# Nanobody substitutions against a DUF2093 protein

The target was a DUF2093 domain-containing protein from Alphaproteobacteria.

Target sequence: MSDFSFDKEFQGEAILEYGDSDFIILKAGAFVRCAVTNDPIQLDQLRYWNVDEQEAYKDVLVAKQRWIELNSEPGK

Starting nanobody, numbered sequentially rather than by an antibody scheme: QWQLVESGGGLVQAGGSLRLSCTASGFTSPPNIMGWYRQTAGNEREWVAFITSSGRPSYADSVKGRFTISRDNAKNTVYLQMNSLKPEDTAVYYCAAWYVSRGGFFGEAHLYWGQGTPVTVSS

Predicted starting complex, target first:
């Protein structure tokens, strides 16, 4: 059985393109994964993302910590 | 007070059509994304279609080619034209609106829900 069947209601991973003011669903699915914790985020619970990194985050604390890490690398 | 008001649900025979509407009111700016979810008894809510303020739509595979989402930004209203309806489209359809802001660090969205409008497709 191929994991690429799109005829059924899957709880598979969606693929999104994140923008500054929106997001677009590129591949249908029920969830995305937090880039930091790898926890699933249901699409109706998706609240935090980074456009430049194309990363989603489980909650505001994870998003803030990730931002600090990305912006605390001197010489980059 | 934020409010999403849905209309257009009802009973229809298989192969028929319905048009759902949802109007957003009580907000200071238009929603960045509007769309529809649906839910059958005993199941998790699933997304159906989203549309951005620029009019770019996305559809779940199960409705692609049969449903069309559109929006009228002047009326803060999103529409879902549902054609070729099947019994498996029977669900409560929920309007959803996303307000997206950028707080200087990362994107942040706030999701608001309508009350739901039941759609029944008889076989």
């Amino acid at each position: 059985m191929s994991d690429f069947s799109f005829d059924k209601e899957f709880q598979g991973e969606a693929i999104l393109e994140y923008g500054d003011s929106d997001f677009i669903i590129l591949k249908a699915g029920a969830f995305v994964r937090c880039a930091v914790t790898n926890d699933p985020i249901q699409l109706d619970q998706l609240r935090y993302w980074n456009v430049d990194e194309q990363e989603a985050y489980k909650d505001v604390l994870v998003a803030k910590q990730r931002w600090i890490e990305l912006n605390s690398e001197p010489g980059k | 007070q934020w409010q999403l008001v849905e209309s257009g649900g009802g009973l229809v025979q298989a192969g028929g059509s319905l048009r759902l509407s949802c109007t957003a009111s009580g907000f200071t700016s238009p929603p960045n994304i509007m769309g529809w979810y649906r839910q059958t008894a005993g199941n998790e809510r699933e997304w159906v279609a989203f549309i951005t303020s620029s009019g770019r739509p996305s559809y779940a595979d199960s409705v692609k080619g049969r449903f069309t989402i559109s929006r009228d930004n002047a009326k803060n209203t999103v529409y879902l034209q549902m054609n070729s309806l099947k019994p498996e489209d029977t669900a409560v359809y929920y309007c959803a609106a996303w307000y997206v802001s950028r707080g200087g660090f990362f994107g942040e969205a706030h999701l608001y829900w309508g009350q739901g409008t039941p759609v029944t497709v008889s076989s």

All structures and outcomes described here were computed predictions, and none was measured.

## Val100Ile + Gly107Gln

Both substitutions lay in the binder's CDR3. Val100 had rested against target Ser21 and Trp49, while Gly107 had shared a backbone hydrogen bond with that tryptophan.

Computed binding went up sharply, and the variant became the running best. Ile100 also reached target Asp22. Gln107 kept the backbone bond and added contacts with target Asp20, Trp49 and Val51. Both larger side chains probably filled unused space, although this variant could not separate their contributions.

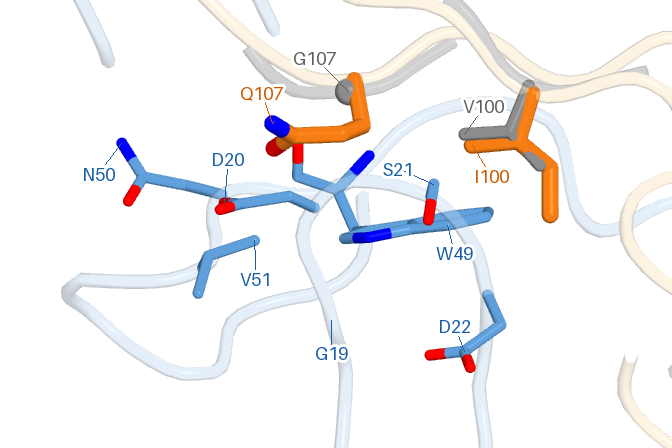
Val100Ile and Gly107Gln, with old side chains in gray, new ones in orange, and target residues including Asp20, Asp22, Trp49 and Val51 in blue. Dashes in these pictures mark polar contacts in a single prediction; a bond that most other predictions lack is treated as absent in the text.

## Ile100Phe

Binder Ile100, which lay against target Ser21, Asp22 and Trp49, became phenylalanine.

The variant scored far below the running best. The ring kept those neighbors and added target Phe23, so lost contacts did not explain the drop. A broad, flat ring may have fitted this spot less well than a branched aliphatic chain.

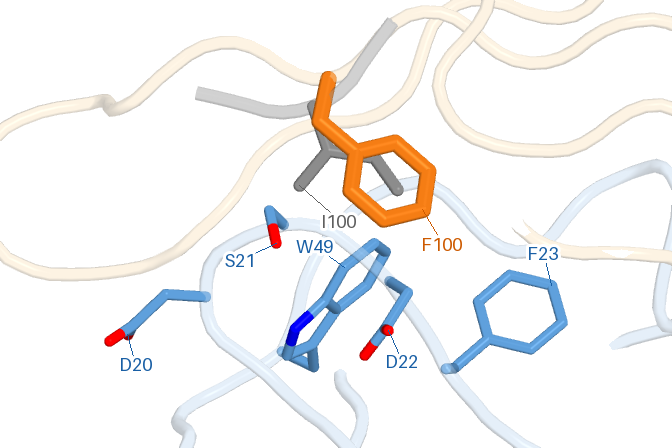
Ile100Phe beside target Ser21, Asp22, Phe23 and Trp49.

## Ile100Val + Phe106Tyr

Binder Ile100, next to target Ser21, Asp22 and Trp49, returned to valine. Further along CDR3, Phe106 became tyrosine; it had touched target Tyr48 and the helical residues Val60, Ala63 and Lys64.

This pair came out behind the running best in the prediction. Tyr106 kept the same partners, whereas Val100 no longer reached target Asp22. The shorter side chain was a plausible cause, though the new hydroxyl could also have contributed.

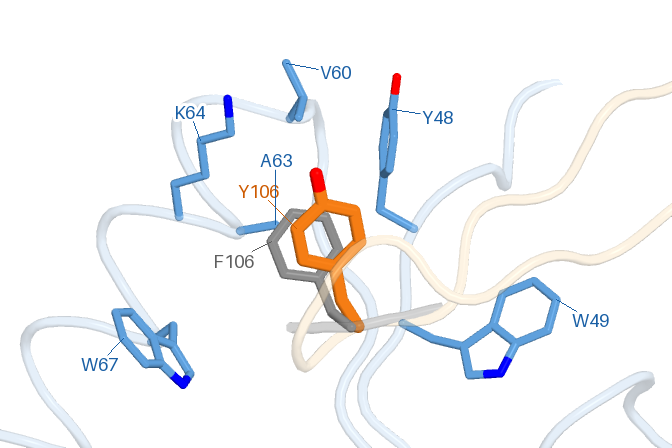
Phe106Tyr with target Tyr48, Val60, Ala63 and Lys64.

## Tyr59Lys + Phe105Tyr + Phe106Tyr

In CDR2, Tyr59, which only grazed target Ala28, became lysine. Tyrosines replaced two CDR3 residues: Phe105, on target Trp67, and Phe106, against target Tyr48, Val60, Ala63 and Lys64.

Computed binding was essentially unchanged, and the running best stayed. All three new residues kept their predecessors' partners, so the added hydroxyls appeared to be tolerated. That pointed toward valine as the cause of the previous variant's loss.

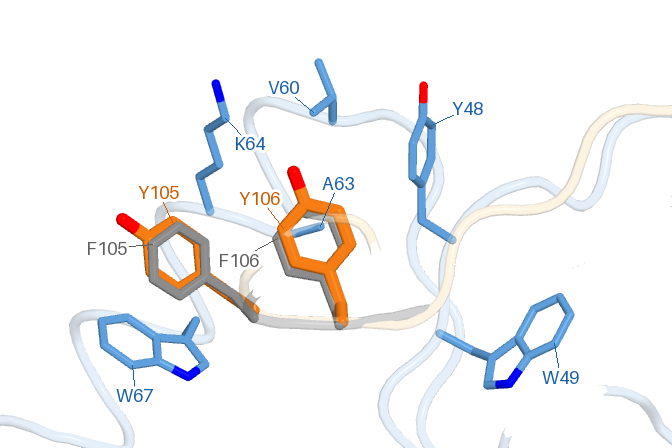
Phe105Tyr and Phe106Tyr near target Tyr48, Val60, Ala63, Lys64 and Trp67.

## Ile33Val + Ala109Ser

Ile33 in CDR1, which contacted target Asp22 and Phe23, was shortened to valine. Ala109 in CDR3 became serine; it had lain against target Arg47 and Trp49, its backbone hydrogen-bonded to that of the arginine.

The prediction put this variant far behind the running best. It could not be placed reliably on the target, leaving no contacts to interpret. Reduced nonpolar contact at position 33 or a poorly accommodated hydroxyl at 109 could have been responsible.

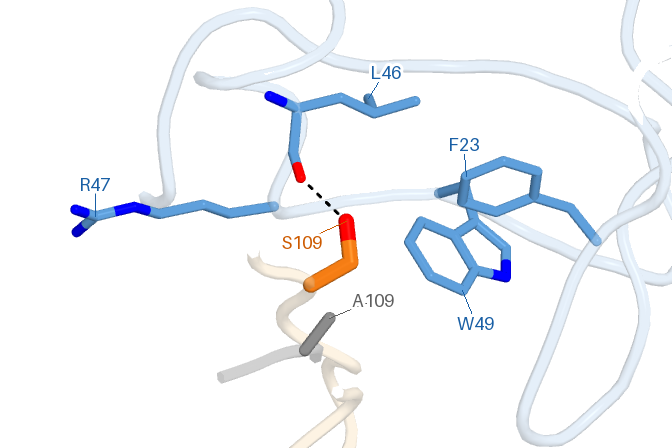
Ala109Ser with target Phe23, Leu46, Arg47 and Trp49.

## Trp98Phe + Gln107Gly

Two CDR3 residues were made smaller. Trp98 had leaned on target Phe23, and Gln107 had touched target Asp20, Trp49 and Val51.

Computed binding fell steeply from the running best. Phe98 still met target Phe23, and Gly107 retained only the backbone bond to target Trp49. Elsewhere, binder Trp47 lost its hydrogen bond to target Gly29, while binder Arg102 gained a salt bridge to target Asp20. The lost packing probably outweighed the gains, but neither substitution was isolated here.

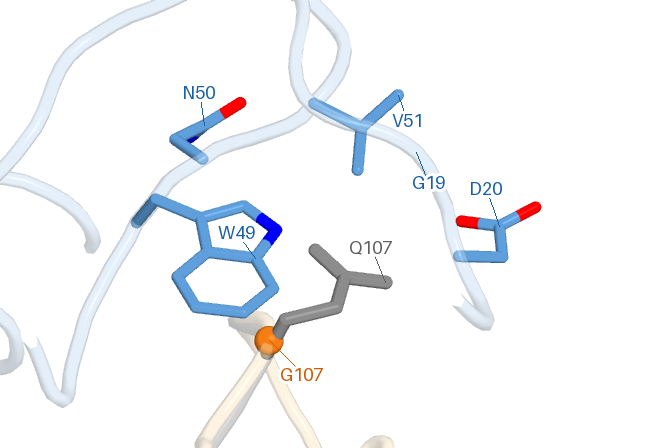
Gln107Gly beside target Asp20, Trp49 and Val51.

## Gly103Leu

Leucine replaced Gly103, a CDR3 residue with no consistent contact with the target.

The variant scored above the running best and took its place. Leu103 only brushed target Val60, which hardly explained the gain. It may have added a little hydrophobic contact or restricted a loop that glycine had left flexible.

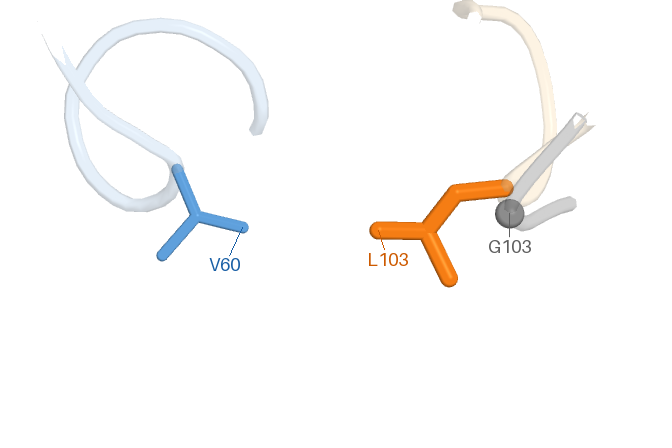
Gly103Leu near target Val60.

## Ser58Trp

Ser58 in CDR2 sat against Ile25, on a strand of the target, and was exchanged for tryptophan.

Computed binding went down relative to the running best. Trp58 touched the same isoleucine without gaining another partner. The edge of this strand seemed to offer little to such a bulky ring.

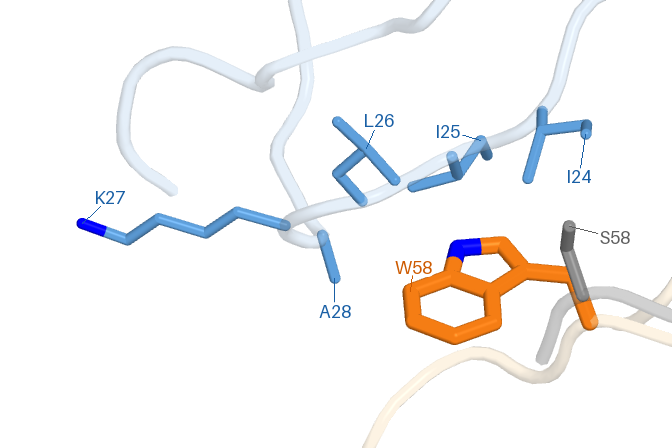
Ser58Trp alongside the target stretch from Ile24 to Ala28.

## Gln107Gly + His110Thr

Binder Gln107, then in contact with target Asp20 and Trp49, became glycine. His110, also in CDR3 but without a stable target partner, became threonine.

The pair scored far below the running best. Gly107 preserved the backbone bond but lost the side-chain packing. Thr110 made only marginal contact with target Arg47, and binder Ala109 stopped packing against that arginine. Glycine at 107 was the likelier cause, having now appeared in two large losses.

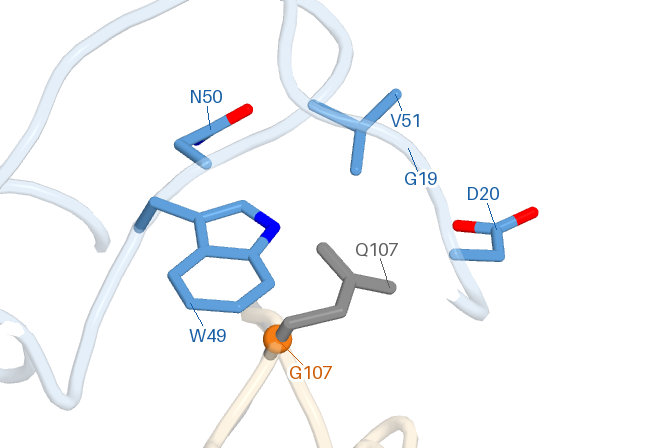
Gln107Gly with target Gly19, Asp20 and Trp49 to Val51.

## Asn32Asp + Ser101Arg + Leu103Gly

Asn32 in CDR1, which touched target Ser21 and hydrogen-bonded to its backbone, became aspartate. In CDR3, Ser101, with no regular target contact, became arginine, and Leu103, lightly touching target Val60, reverted to glycine.

In the prediction, the variant came out behind the running best. Asp32 stayed against target Ser21 but lost the hydrogen bond, plausibly because a carboxylate lacks the amide's donor. Neither Arg101 nor Gly103 engaged the target. Undoing the helpful leucine could also have accounted for the decline.

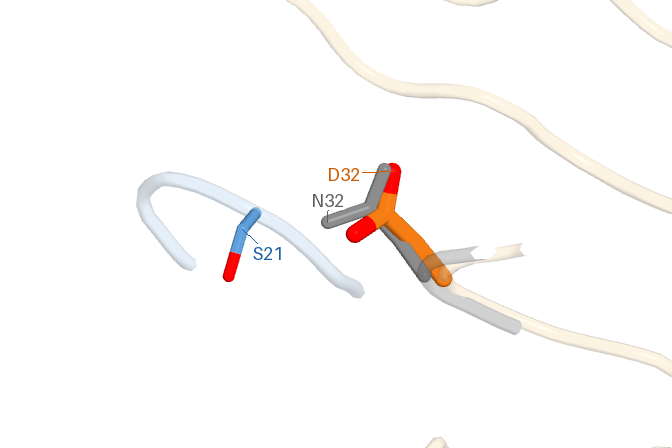
Asn32Asp next to target Ser21.

## Arg102Phe + Phe105Thr + Glu108Met

Three CDR3 residues changed together. Arg102 had just reached target Asp20, Phe105 had rested on target Trp67, and Glu108 had lain against target Tyr48.

The variant scored about level with the running best and was not kept. Phe102 found no lasting partner, and Met108 remained on target Tyr48. Thr105 still touched target Trp67 and hydrogen-bonded to it through the binder backbone. Neither the charges nor the ring seemed essential in this setting, although opposing effects could have canceled.

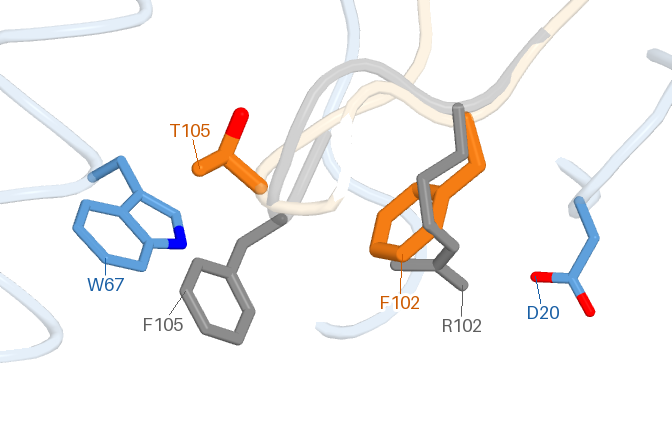
Arg102Phe and Phe105Thr with target Asp20 and Trp67.

## Ser58Gly + Phe106Asp

Binder Ser58, beside target Ile25, lost its side chain. Aspartate replaced binder Phe106, which had nestled among target Tyr48, Val60, Ala63 and Lys64.

Computed binding dropped far below that of the running best. The nanobody shifted on the target: Gly58 lost its contact, and Asp106 instead touched target Trp49 and hydrogen-bonded to target Asn50. A charge was probably unwelcome in the largely nonpolar site the ring had occupied, though the glycine may have shared the blame.

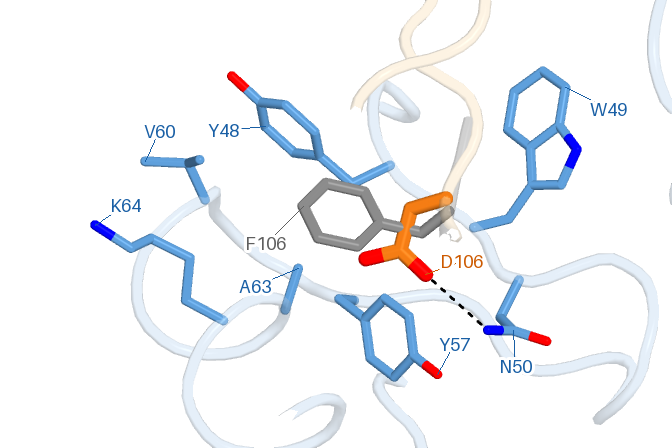
Phe106Asp among target Tyr48, Trp49, Asn50, Val60, Ala63 and Lys64.

## His110Ser

Serine replaced CDR3 His110, which had no persistent target contact in the running best.

The prediction was about the same, so histidine stayed. Ser110 also made no consistent contact, suggesting that this position had little need for the imidazole ring.

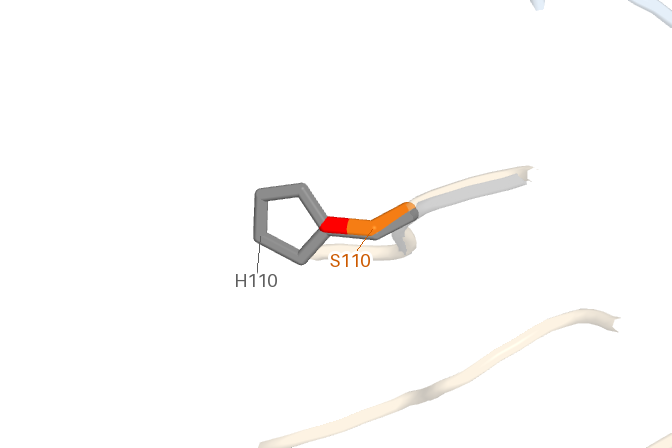
His110Ser, with no target residue close enough to be drawn.

## Gln107Gly

Binder Gln107 became glycine on its own. It had lain against target Asp20 and Trp49 and formed a backbone hydrogen bond with the latter.

This variant came out far behind the running best in the prediction. The backbone bond again survived while the packing disappeared. The substitution was thus sufficient for a large loss, probably because the glutamine covered target surface and held the loop more firmly than glycine could.

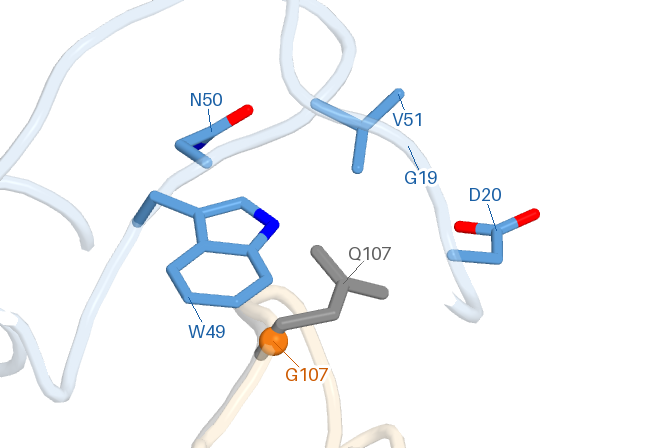
Gln107Gly near target Asp20, Trp49, Asn50 and Val51.

## Ser101Arg + Gly104Pro + Phe106Ala

In CDR3, Ser101 and Gly104, neither in regular contact with the target, became arginine and proline. Phe106, set against target Tyr48, Val60, Ala63 and Lys64, was cut back to alanine.

Computed binding went up, and all three substitutions entered the running best. Ala106 only skimmed target Trp49 and Ala63, but binder Phe105 took over the contacts with target Val60, Ala63 and Lys64. The Pro104 backbone hydrogen-bonded to target Trp67, while Arg101 had no steady partner. Proline may have favored a loop shape that let one ring stand in for its neighbor, although no single substitution could be credited.

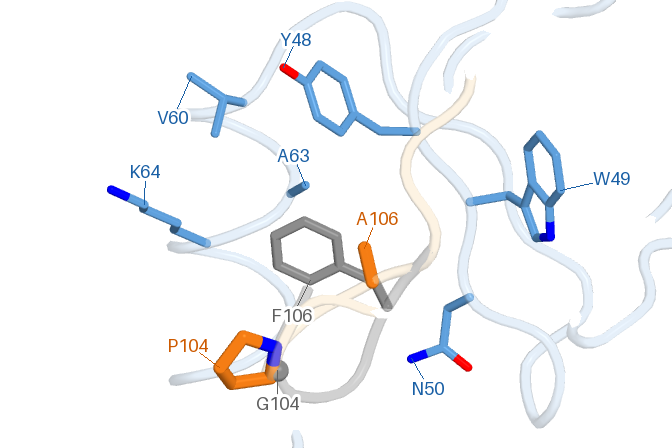
Gly104Pro and Phe106Ala with target Tyr48, Trp49, Val60, Ala63 and Lys64.

## Ile100Tyr

Tyrosine replaced binder Ile100, which still contacted target Ser21, Asp22 and Trp49.

The result scored far below the running best. Tyr100 had the same partners, so the contacts alone gave no explanation. Together with the phenylalanine result, this suggested a site poorly shaped for aromatic rings.

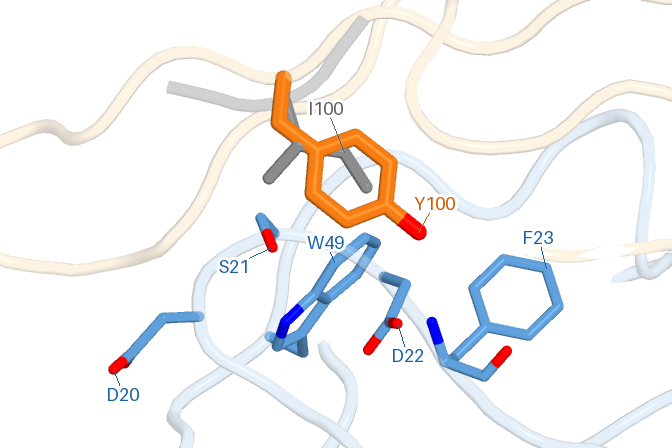
Ile100Tyr beside target Ser21, Asp22 and Trp49.

## Ile33Ala

Ile33 in CDR1, lying against target Asp22 and Phe23, was trimmed to alanine.

Compared with the running best, computed binding went down. Ala33 held neither contact. Binder Asn32 also lost its packing against target Ser21, and framework Trp47 lost its hold on target Gly29 and Leu43. The isoleucine's bulk apparently helped seat the surrounding interface as well.

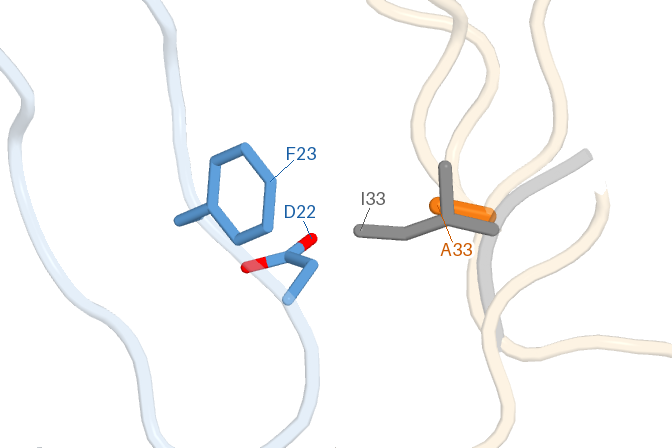
Ile33Ala near target Asp22 and Phe23.

## Thr52Arg

Thr52 in CDR2, which touched target Asp22, became arginine.

The prediction placed this variant far behind the running best. Arg52 formed no salt bridge with the aspartate, instead hydrogen-bonding to the backbone of target Phe23 and lying against target Ile24. It was probably too long for the space threonine had filled, despite its complementary charge.

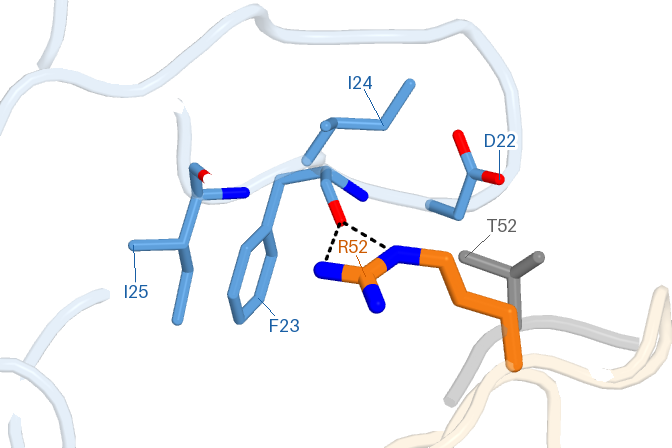
Thr52Arg with target Asp22, Phe23, Ile24 and Ile25.

## Val100Ile + Ser101Arg + Gly103Leu + Gly104Pro + Phe106Ala + Gly107Gln

The best design overall carried these six CDR3 substitutions. It scored far above the starting nanobody, and its interface was predicted with confidence.

Final sequence: QWQLVESGGGLVQAGGSLRLSCTASGFTSPPNIMGWYRQTAGNEREWVAFITSSGRPSYADSVKGRFTISRDNAKNTVYLQMNSLKPEDTAVYYCAAWYIRRLPFAQEAHLYWGQGTPVTVSS

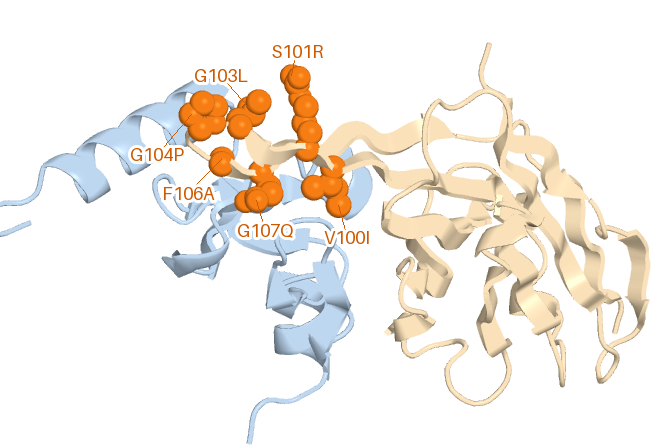
The whole final complex, with the target in pale blue, the binder in pale orange and the side chains that differ from the start as orange spheres.

## What the predictions favored

The clearest preferences lay where CDR3 met target Asp20 to Asp22 and Trp49. The predictions favored a branched aliphatic isoleucine at binder position 100 and glutamine at 107, with the backbones of 107 and 109 bonded to target Trp49 and Arg47, respectively.

The target helix bearing Val60, Ala63 and Lys64 appeared to want an aromatic ring, supplied by binder position 106 or, in the loop containing Pro104 and Ala106, by Phe105. Leucine was preferred to glycine at binder position 103.

Along target Ser21 to Ile25, the favored binder kept hydrophobic Ile33, compact Thr52 and Ser58, and hydrogen-bonding Asn32. Binder Trp47, Phe50 and Trp98 covered the nonpolar target residues Phe23, Ile25 and Leu43, although none was tested alone. Binder positions 59, 102, 108 and 110 seemed more tolerant.

The predictions argued against phenylalanine or tyrosine at binder position 100, glycine at 107, alanine at 33, arginine at 52 and tryptophan at 58. Aspartate at 32 or 106, valine at 33, glycine at 58, phenylalanine at 98 and serine at 109 were also suspect, but appeared only in combinations.